A methionine on one helix of the target sits at the heart of this site, offering a flexible, nonpolar side chain for a binder to lean against. Around it lie valines, an alanine and a phenylalanine, bordered by mostly acidic residues. The target is a PABC domain-containing protein from Arcella intermedia, possibly just one domain of it, and the binder is a 125-residue nanobody. All structures and binding outcomes here are computed, not measured.

Target sequence: MIYAGAVPFTKEALLKVPPVERRQMIGEVLYPMVQQINPELAGKITGMILEVDLELLLEVVYNKERRDQMVAEALQVLRDFLSKK

Starting nanobody: QVQLVESGGGSVQAGGSLRLSCAASGKTSSIVALGWFRQAPGKEREGVAALYKRVGVTYYADSVKGRFTVSLDNAKNTVYLQMNSLKPEDTALYYCAAARTFGRSGLSPSSYDYWGQGTQVTVSA

Backbone model:
């Protein structure tokens, strides 16, 4: 079970946290996970992933296969953006 | 939980212009990408244009590049397709679609979760 302070990373508990704080807590957990996959673009990739809804975010947090897939998909979108200036 | 309603279709002569609109409602805050697709009778649905909201990158089918422009009005939750220099081969039912997550290609129908009912565009020679 992953925690941010005393808050367990479950849908029920995270929904009780105000949206701005919830995003920050989830981002702090996701960033090191994304950094292990792509250190150079981890910040931008994490920011993109945080735009999906909470159920998908929790899948990414707890399932390495889903995390790898979403990171790869977000990275491709980011690469397309960067190549177009 | 997202509803998409297209409008702006109609009949026009070749060389003309049309602007399609797609109003999104419901849980729109979790939409990552918006796209336009089309299907002519007897053909498969194909991607026309797409836009990823956060980074603003756009994708276009080769057949429409330079003629069509996709854009988004975030305040109205409305995506537009400006279609210029229309050709008879652009005749199709045009669909708006929205994606909850990232896909391998912004023009792939399998990447999209929500679909509108479509608006007809007919281009006469």
């Amino acid at each position: 079970m992953i925690y941010a302070g005393a808050v367990p990373f479950t849908k029920e508990a995270l929904l009780k946290v105000p949206p701005v704080e919830r995003r920050q807590m989830i981002g702090e957990v996701l960033y090191p996970m994304v950094q292990q996959i792509n250190p150079e673009l981890a910040g931008k990739i994490t920011g993109m992933i945080l735009e999906v809804d909470l159920e998908l975010l929790l899948e990414v947090v707890y399932n390495k296969e889903r995390r790898d897939q979403m990171v790869a998909e977000a990275l491709q979108v980011l690469r397309d953006f960067l190549s177009k200036k | 939980q997202v509803q998409l309603v297209e409008s702006g279709g109609g009949s026009v002569q070749a060389g003309g212009s049309l602007r399609l609109s797609c109003a999104a409602s419901g849980k729109t805050s979790s939409i990552v990408a918006l796209g336009w697709f089309r299907q002519a009778p007897g053909k498969e649905r194909e991607g026309v244009a797409a836009l990823y909201k956060r980074v603003g990158v756009t994708y276009y089918a080769d057949s429409v590049k330079g003629r069509f422009t996709v854009s988004l009005d975030n305040a109205k939750n409305t995506v537009y397709l400006q279609m210029n220099s229309l050709k008879p081969e652009d005749t199709a039912l045009y669909y708006c679609a929205a994606a909850r997550t990232f896909g391998r290609s912004g023009l792939s129908p399998s990447s999209y979760d929500y679909w509108g009912q479509g608006t007809q565009v007919t281009v006469s020679a």

Numbering runs sequentially along each chain, without an antibody scheme. In the starting model, the nanobody's CDR2 covers the target's Met48, Val77 and Phe81 and reaches its Glu51, Asp80 and Lys84. CDR3 lays Phe102 against the target's Met48, Glu73 and Ala74, while Ser30 of CDR1 and Arg100 of CDR3 meet the target's Asp53. Each round makes its replacements in the current lead, the best design so far, and is judged against it.

In round 1, swapping Phe102Tyr into CDR3 boosts predicted binding. The ring keeps its place against the target's Met48, Glu73 and Ala74, adds contact with Val52, and now hydrogen bonds to the Met48 backbone. Elsewhere, the binder's Val32 picks up the target's Glu51, and its Val55 the target's Val77. The hydroxyl probably anchors a ring that already fits. This variant becomes the current lead.

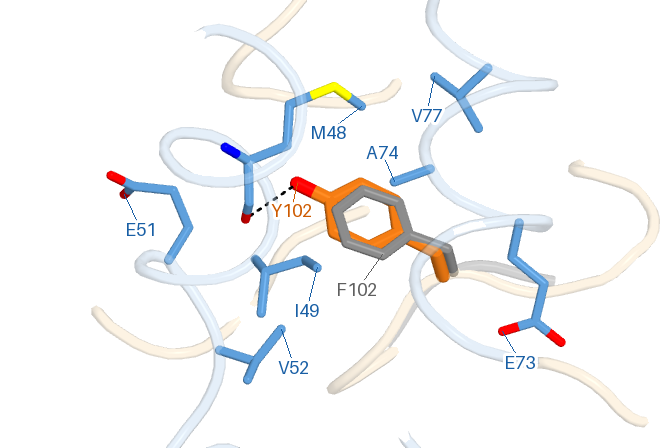
Phe102Tyr beside the target's Met48, Val52, Glu73 and Ala74, with the old side chain gray, the new one orange and target residues blue. These views use one predicted model apiece and draw its polar contacts as dashes; the description keeps to bonds found in a majority of the models.

Round 2 tries Tyr59Ser in CDR2, and the replacement lowers predicted affinity. The tyrosine lies against the target's Asp80 and hydrogen bonds to it, whereas serine only grazes Lys84. The binder's Val55 and Val57 also lose more of their packing than they gain. Serine has a hydroxyl too, but seems too short to deliver it to the carboxylate. Tyr59 stays.

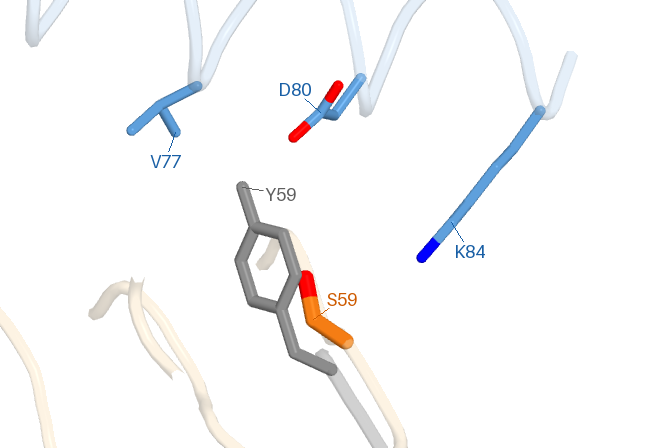
Tyr59Ser with the target's Val77, Asp80 and Lys84.

Round 3 sets Tyr102Phe and Gly106Pro, both in CDR3, against the current lead, and predicted binding comes out worse. Phenylalanine gives up the hydrogen bond to the target's Met48 backbone and the contact with Val52. The binder's position 106 has no lasting target contact as glycine or proline. The missing hydroxyl is a plausible cause, though proline could also strain the loop. Neither is kept.

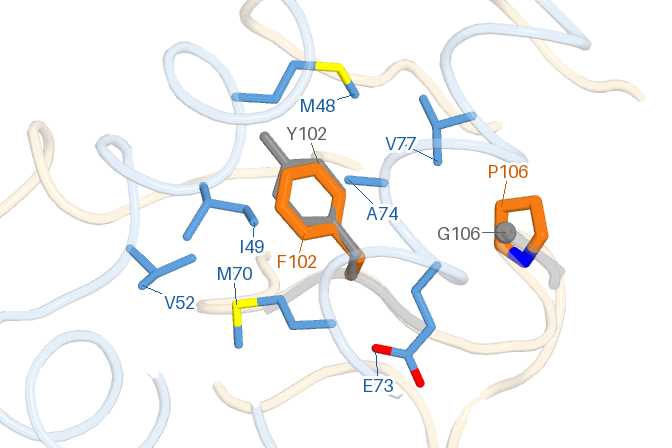
Tyr102Phe and Gly106Pro, with the target's Met48, Val52, Glu73 and Ala74.

In round 4, Arg54Gln in CDR2 and Thr101Leu in CDR3 together severely impair predicted binding. In the lead, Arg54 forms a salt bridge with the target's Glu51, hydrogen bonds to the Gly47 backbone and leans on Met48, though it sits near the like-charged Arg23. The binder's Thr101 just brushes the target's Val52, Leu56 and Met70. The variant yields no reliable pose, so the effects of lost charge and added bulk cannot be separated. Both are dropped.

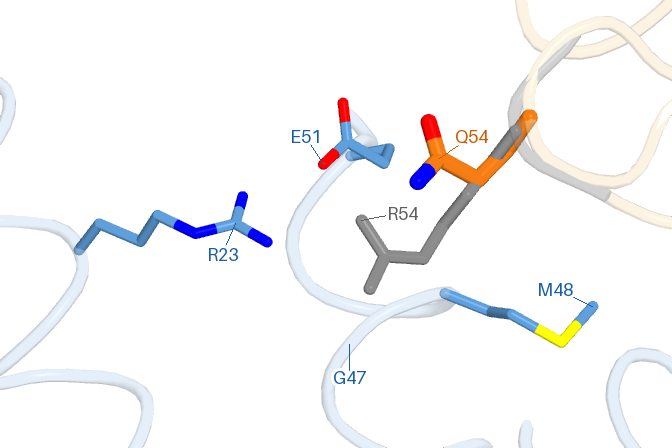
Arg54Gln with the target's Arg23, Gly47, Met48 and Glu51.

Round 5 makes Tyr102Arg, which sharply lowers predicted affinity. No dependable complex emerges. Arginine can donate hydrogen bonds, and the target's Glu73 is close, but a flexible, charged chain is probably a poor substitute for a flat ring among the target's Met48, Val52 and Ala74. The lead keeps its tyrosine.

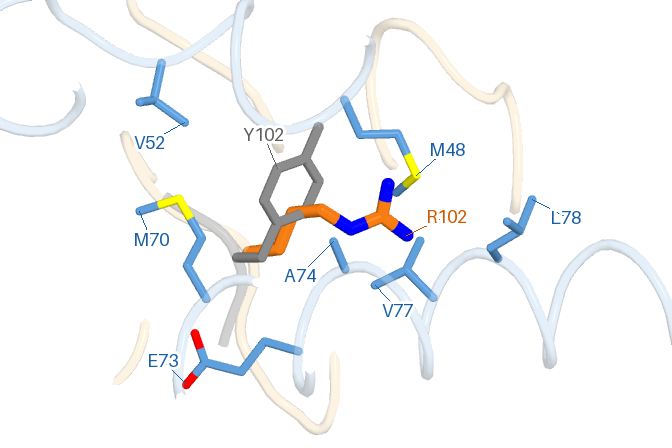
Tyr102Arg, with the variant laid onto the earlier design's pose, near the target's Met48, Val52, Glu73 and Ala74.

Round 6 compares the CDR1 variant Val32Ile with the current lead, and its modelled binding is judged better. Valine rests on the target's Glu51, and isoleucine touches both Glu51 and Val52. The extra methyl group may fill this spot more snugly. The gain comes even though the binder's Arg54 leaves the target's Met48 and its Arg100 loses the salt bridge to Asp53. Ile32 is carried forward.

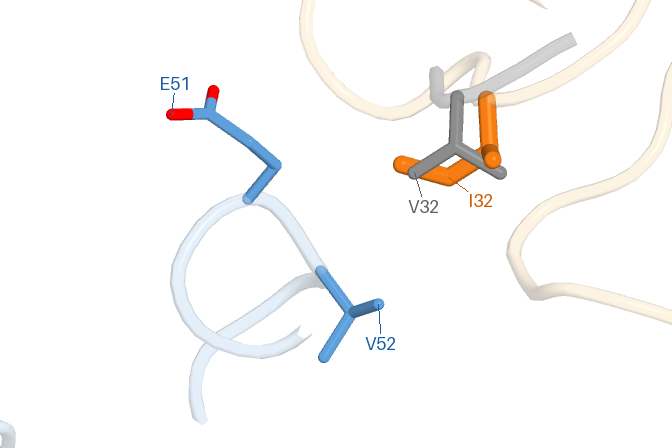
Val32Ile with the target's Glu51 and Val52.

In round 7, introducing Tyr102Phe alone impairs predicted binding. Phenylalanine still lies on the target's Met48, Glu73 and Ala74, but loses the backbone hydrogen bond to Met48 and the contact tyrosine now makes with Val77. With no second replacement involved, this mirrors round 1 and supports a role for the hydroxyl. Tyr102 is retained.

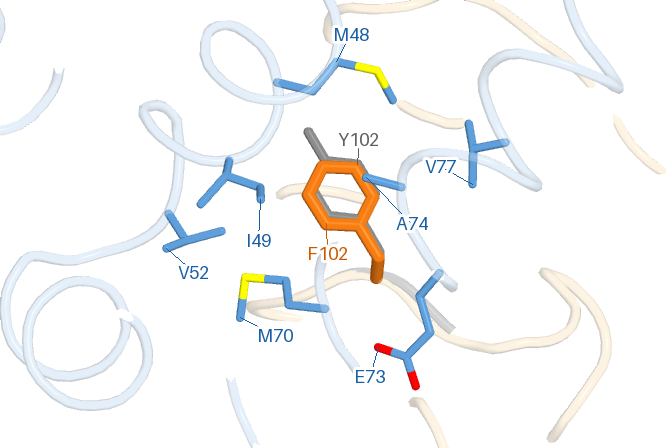
Tyr102Phe among the target's Met48, Glu73, Ala74 and Val77.

Round 8 pairs Arg54Tyr in CDR2 with Ala99Gly in CDR3, and the pair raises predicted affinity. Tyrosine packs against the target's Glu51, as arginine does, but without the salt bridge. The binder's position 99 has no steady contact before or after. The contacts do not explain the gain: removing a positive charge near the target's Arg23 might help, as might a more flexible CDR3. Both replacements enter the current lead.

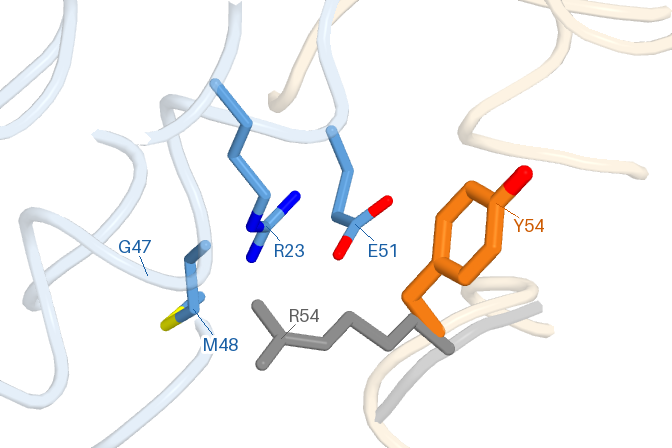
Arg54Tyr with the target's Arg23, Met48 and Glu51.

Round 9 weighs Ser30Asn in CDR1 plus Tyr52Trp in CDR2 against the current lead, and computed binding is far worse. In the lead, Ser30 sits against the target's Asp53 and Tyr52 against its Val77. Both new side chains are larger and could crowd a close fit, but the variant cannot be placed with confidence, and neither can be singled out. The lead is unchanged.

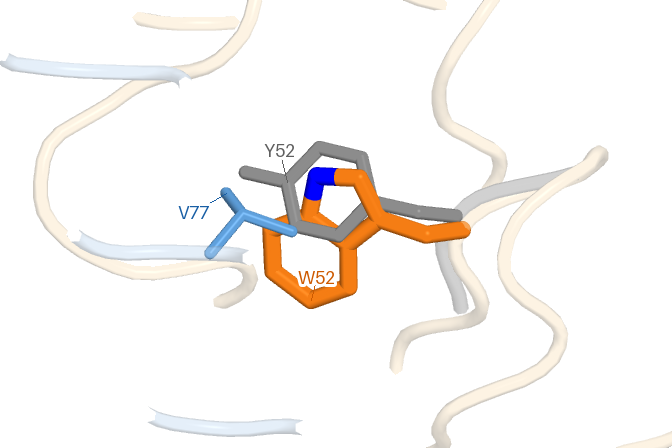
Tyr52Trp, with the variant laid onto the earlier design's pose, beside the target's Val77.

In round 10, placing Val55Trp in CDR2 greatly weakens predicted binding. Valine nestles among the target's Met48, Val77 and Phe81. With tryptophan the nanobody adopts a different pose, in which the indole leaves Phe81, hydrogen bonds to the Met48 backbone and packs against Met48, Met70, Glu73, Ala74 and Val77. That is largely the patch the binder's Tyr102 occupies in the lead. The indole is probably too big for valine's place, and its new contacts do not make up for the move. Val55 stays.

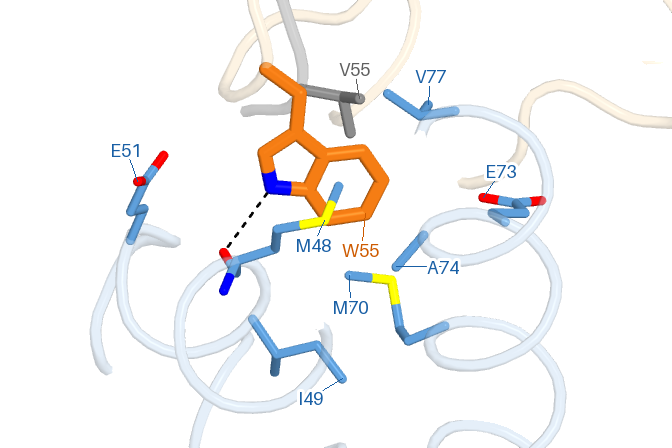
Val55Trp, with the old binder laid onto the new pose, among the target's Met48, Met70, Glu73, Ala74 and Val77.

Round 11 applies Ile32Val, which lowers predicted affinity. Here both side chains touch the target's Glu51 and Val52, so the partners alone do not account for the difference. The result agrees with round 6, suggesting that isoleucine fills the space more completely. Ile32 remains.

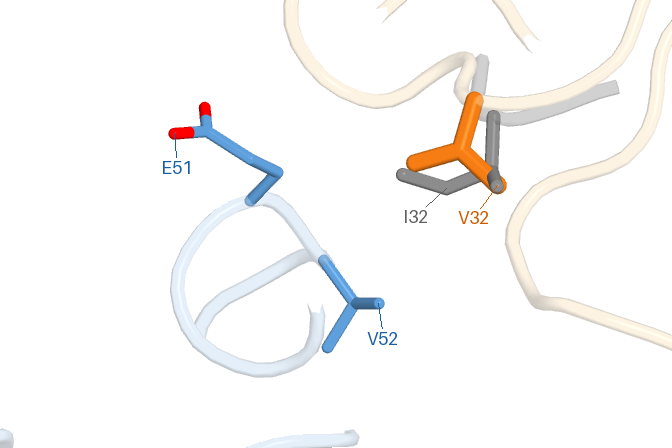
Ile32Val beside the target's Glu51 and Val52.

Round 12 matches Gly56Asp in CDR2 and Thr101Ser in CDR3 against the current lead, and expected binding is better. Glycine hardly reaches the target's Phe81, whereas aspartate packs against it. Serine, like threonine, only skims the target's Leu56 and Met70, and trades a light touch on Val52 for one on Glu73. The binder's Gly103 gains a backbone hydrogen bond to that Glu73. Either added packing or a better-seated CDR3 could be responsible, and both replacements are carried forward.

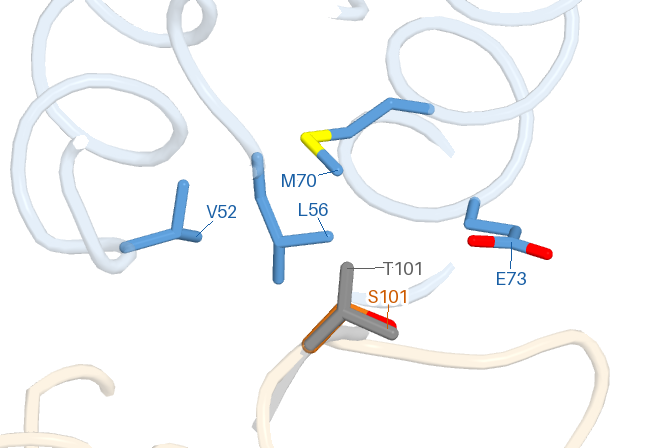
Thr101Ser with the target's Val52, Leu56, Met70 and Glu73.

In round 13, the CDR2 replacement Val57Lys badly impairs predicted binding. Valine fits against the target's Asp80, Phe81 and Lys84, and the lysine variant finds no trustworthy pose. Although lysine could in principle pair with the target's Asp80, it would also bring a positive charge near Lys84 and remove a compact nonpolar group from Phe81. Val57 is kept.

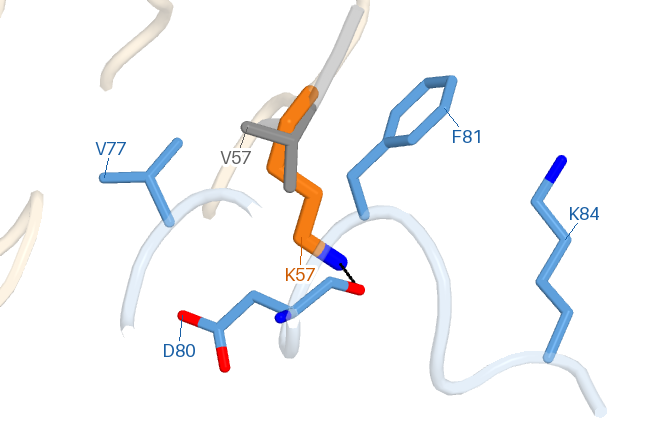
Val57Lys with the target's Asp80, Phe81 and Lys84.

Round 14 combines Ser101Leu and Tyr102Ala in CDR3, and they cut predicted affinity steeply. The complex can no longer be modelled reliably. Alanine lacks both the ring that covers the target's Met48, Glu73, Ala74 and Val77 and the hydroxyl that bonds to the Met48 backbone. Leucine adds bulk where serine lightly meets the target's Leu56, Met70 and Glu73. Losing the tyrosine may be enough, but leucine at this position also features in round 4. Neither is adopted.

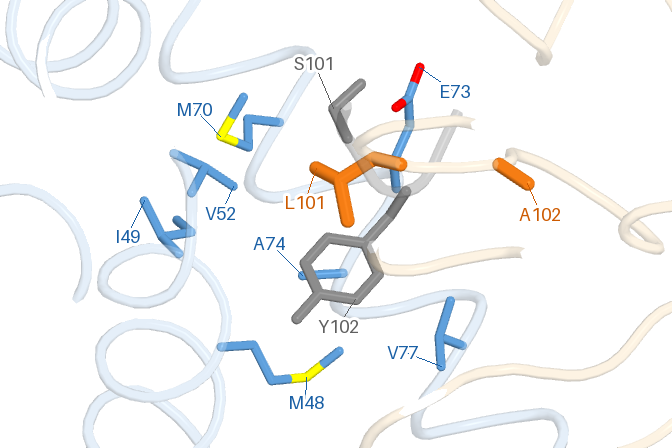
Tyr102Ala and Ser101Leu, with the target's Met48, Met70, Glu73, Ala74 and Val77.

Round 15 tests Tyr54Arg in CDR2 with Arg100Phe in CDR3, and predicted binding is judged far worse than the current lead's. Arg54 regains its salt bridge to the target's Glu51. However, Arg100 in this lead pairs with the target's Glu55 and packs on Leu56, while phenylalanine merely grazes Val52 and Leu56. The binder's Val55 also loses the target's Met48. Removing a positive charge from this acidic stretch is a likely cost, though the replacements are not separated. Both are discarded.

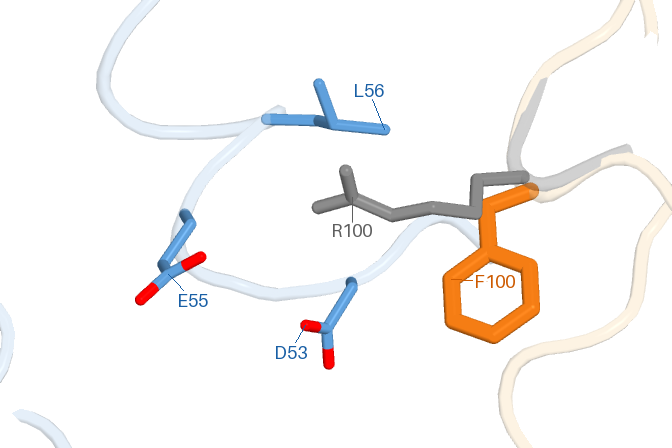
Arg100Phe with the target's Asp53, Glu55 and Leu56.

In round 16, bringing in Ile32Trp in CDR1 and Val55Met in CDR2 strongly impairs predicted binding. No credible pose results. Each swaps a compact, branched side chain for a longer or bulkier one, the first against the target's Glu51 and Val52, the second among its Met48, Val77 and Phe81. Overfilling either spot could explain the result. The lead stands.

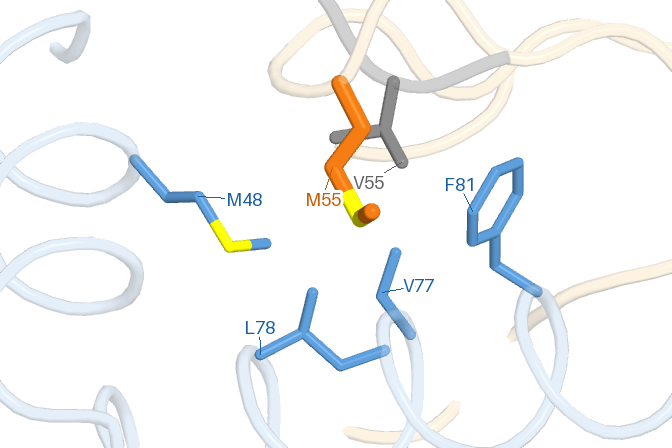
Val55Met with the target's Met48, Val77 and Phe81.

Round 17 makes Tyr59Phe, which greatly lowers predicted affinity. Without the hydroxyl, the hydrogen bond to the target's Asp80 disappears and the ring scarcely touches that residue. Distant contacts go too: the binder's Lys27 loses a salt bridge to the target's Asp53, Tyr102 slips off Ala74, and Gly103 loses its bond to Glu73. Taken with round 2, this suggests the position needs both the ring's reach and the hydroxyl at its tip. Tyr59 stays.

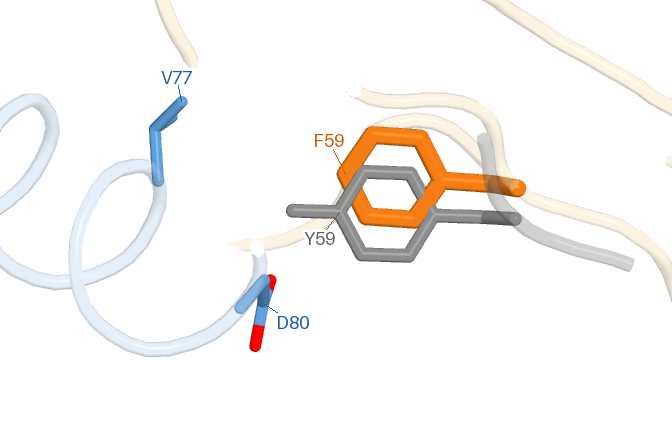
Tyr59Phe beside the target's Val77 and Asp80.

Round 18 puts Ile32Ser and Tyr59Phe up against the current lead, and computed binding is far worse. This time the model settles on no reliable pose. Phenylalanine again cannot hydrogen bond to the target's Asp80, and small, polar serine offers little packing for its Glu51 and Val52. Since Tyr59Phe alone already brings a large predicted loss, serine's share is uncertain. Neither is kept.

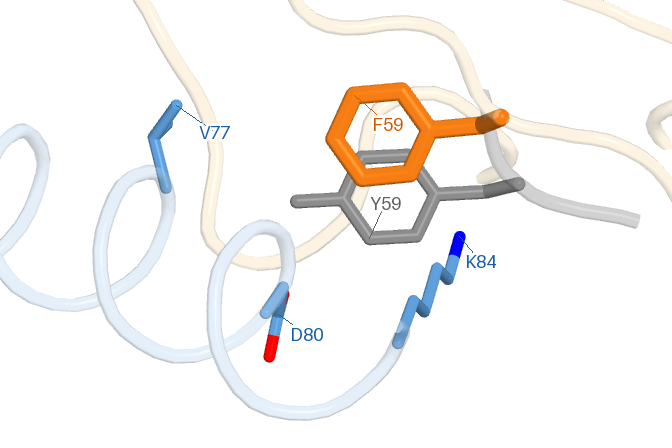
Tyr59Phe with the target's Val77, Asp80 and Lys84.

In round 19, swapping in Tyr54Ala impairs predicted binding. Alanine still touches the target's Glu51, but the binder's Lys27 loses its salt bridge to the target's Asp53, and Gly103 its backbone bond to Glu73. The larger tyrosine may help hold the whole nanobody in position, though its local contacts do not show how. Tyr54 is retained.

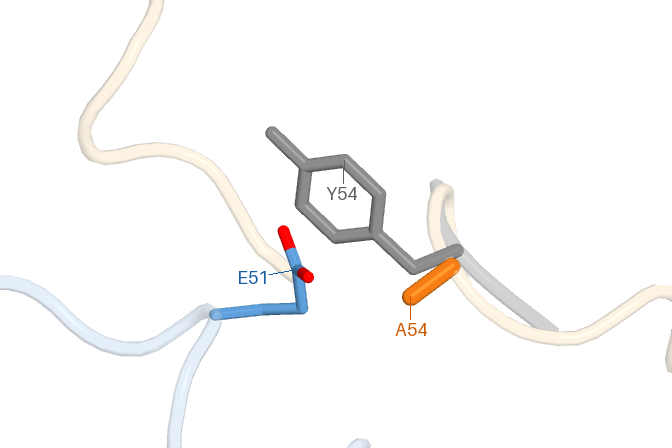
Tyr54Ala beside the target's Glu51.

The best design overall is the one from round 12, carrying Val32Ile, Arg54Tyr, Gly56Asp, Ala99Gly, Thr101Ser and Phe102Tyr. It is predicted to bind far better than the start, with a confidently modelled interface.

Final nanobody: QVQLVESGGGSVQAGGSLRLSCAASGKTSSIIALGWFRQAPGKEREGVAALYKYVDVTYYADSVKGRFTVSLDNAKNTVYLQMNSLKPEDTALYYCAAGRSYGRSGLSPSSYDYWGQGTQVTVSA

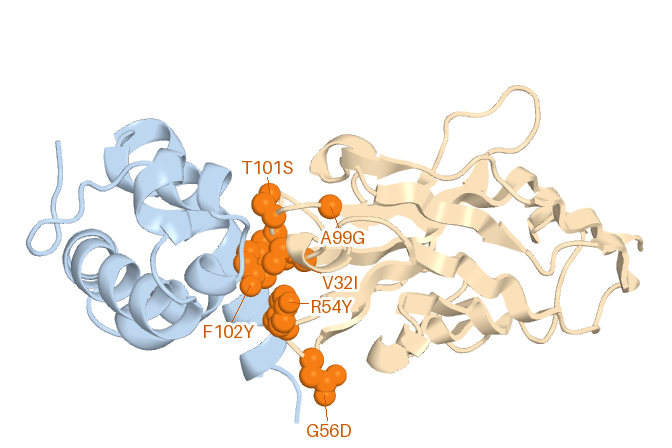
The whole final complex, with the target pale blue, the binder pale orange and side chains that differ from the start as orange spheres.

Against this target, the predictions favor two tyrosines that both pack and hydrogen bond: the binder's Tyr102, aimed at the target's Met48 backbone, and its Tyr59, aimed at Asp80. They also favor compact, branched nonpolar side chains, with Ile32 against the target's Glu51 and Val52, Val55 among Met48, Val77 and Phe81, and Val57 beside Phe81. At binder position 54, tyrosine does better than alanine, and a salt bridge to the target's Glu51 appears dispensable.

Around that core, the best model pairs the binder's Lys27 and Arg100 with the target's Asp53 and Glu55, rests Tyr52 on its Val77, and uses the backbone of Thr58 and Gly103 to bond with its Lys84 and Glu73. The binder's Asp56, Gly99 and Ser101 are worth keeping, although each is supported only as part of a pair.

The predictions argue against removing the hydroxyl at binder position 59 or 102, shrinking 32 or 59, putting tryptophan at 55, or placing a long, positive side chain at 57 or 102. Bulkier residues at 30, 32, 52 and 101, methionine at 55 and phenylalanine at 100 are also suspect, but appear only in combinations.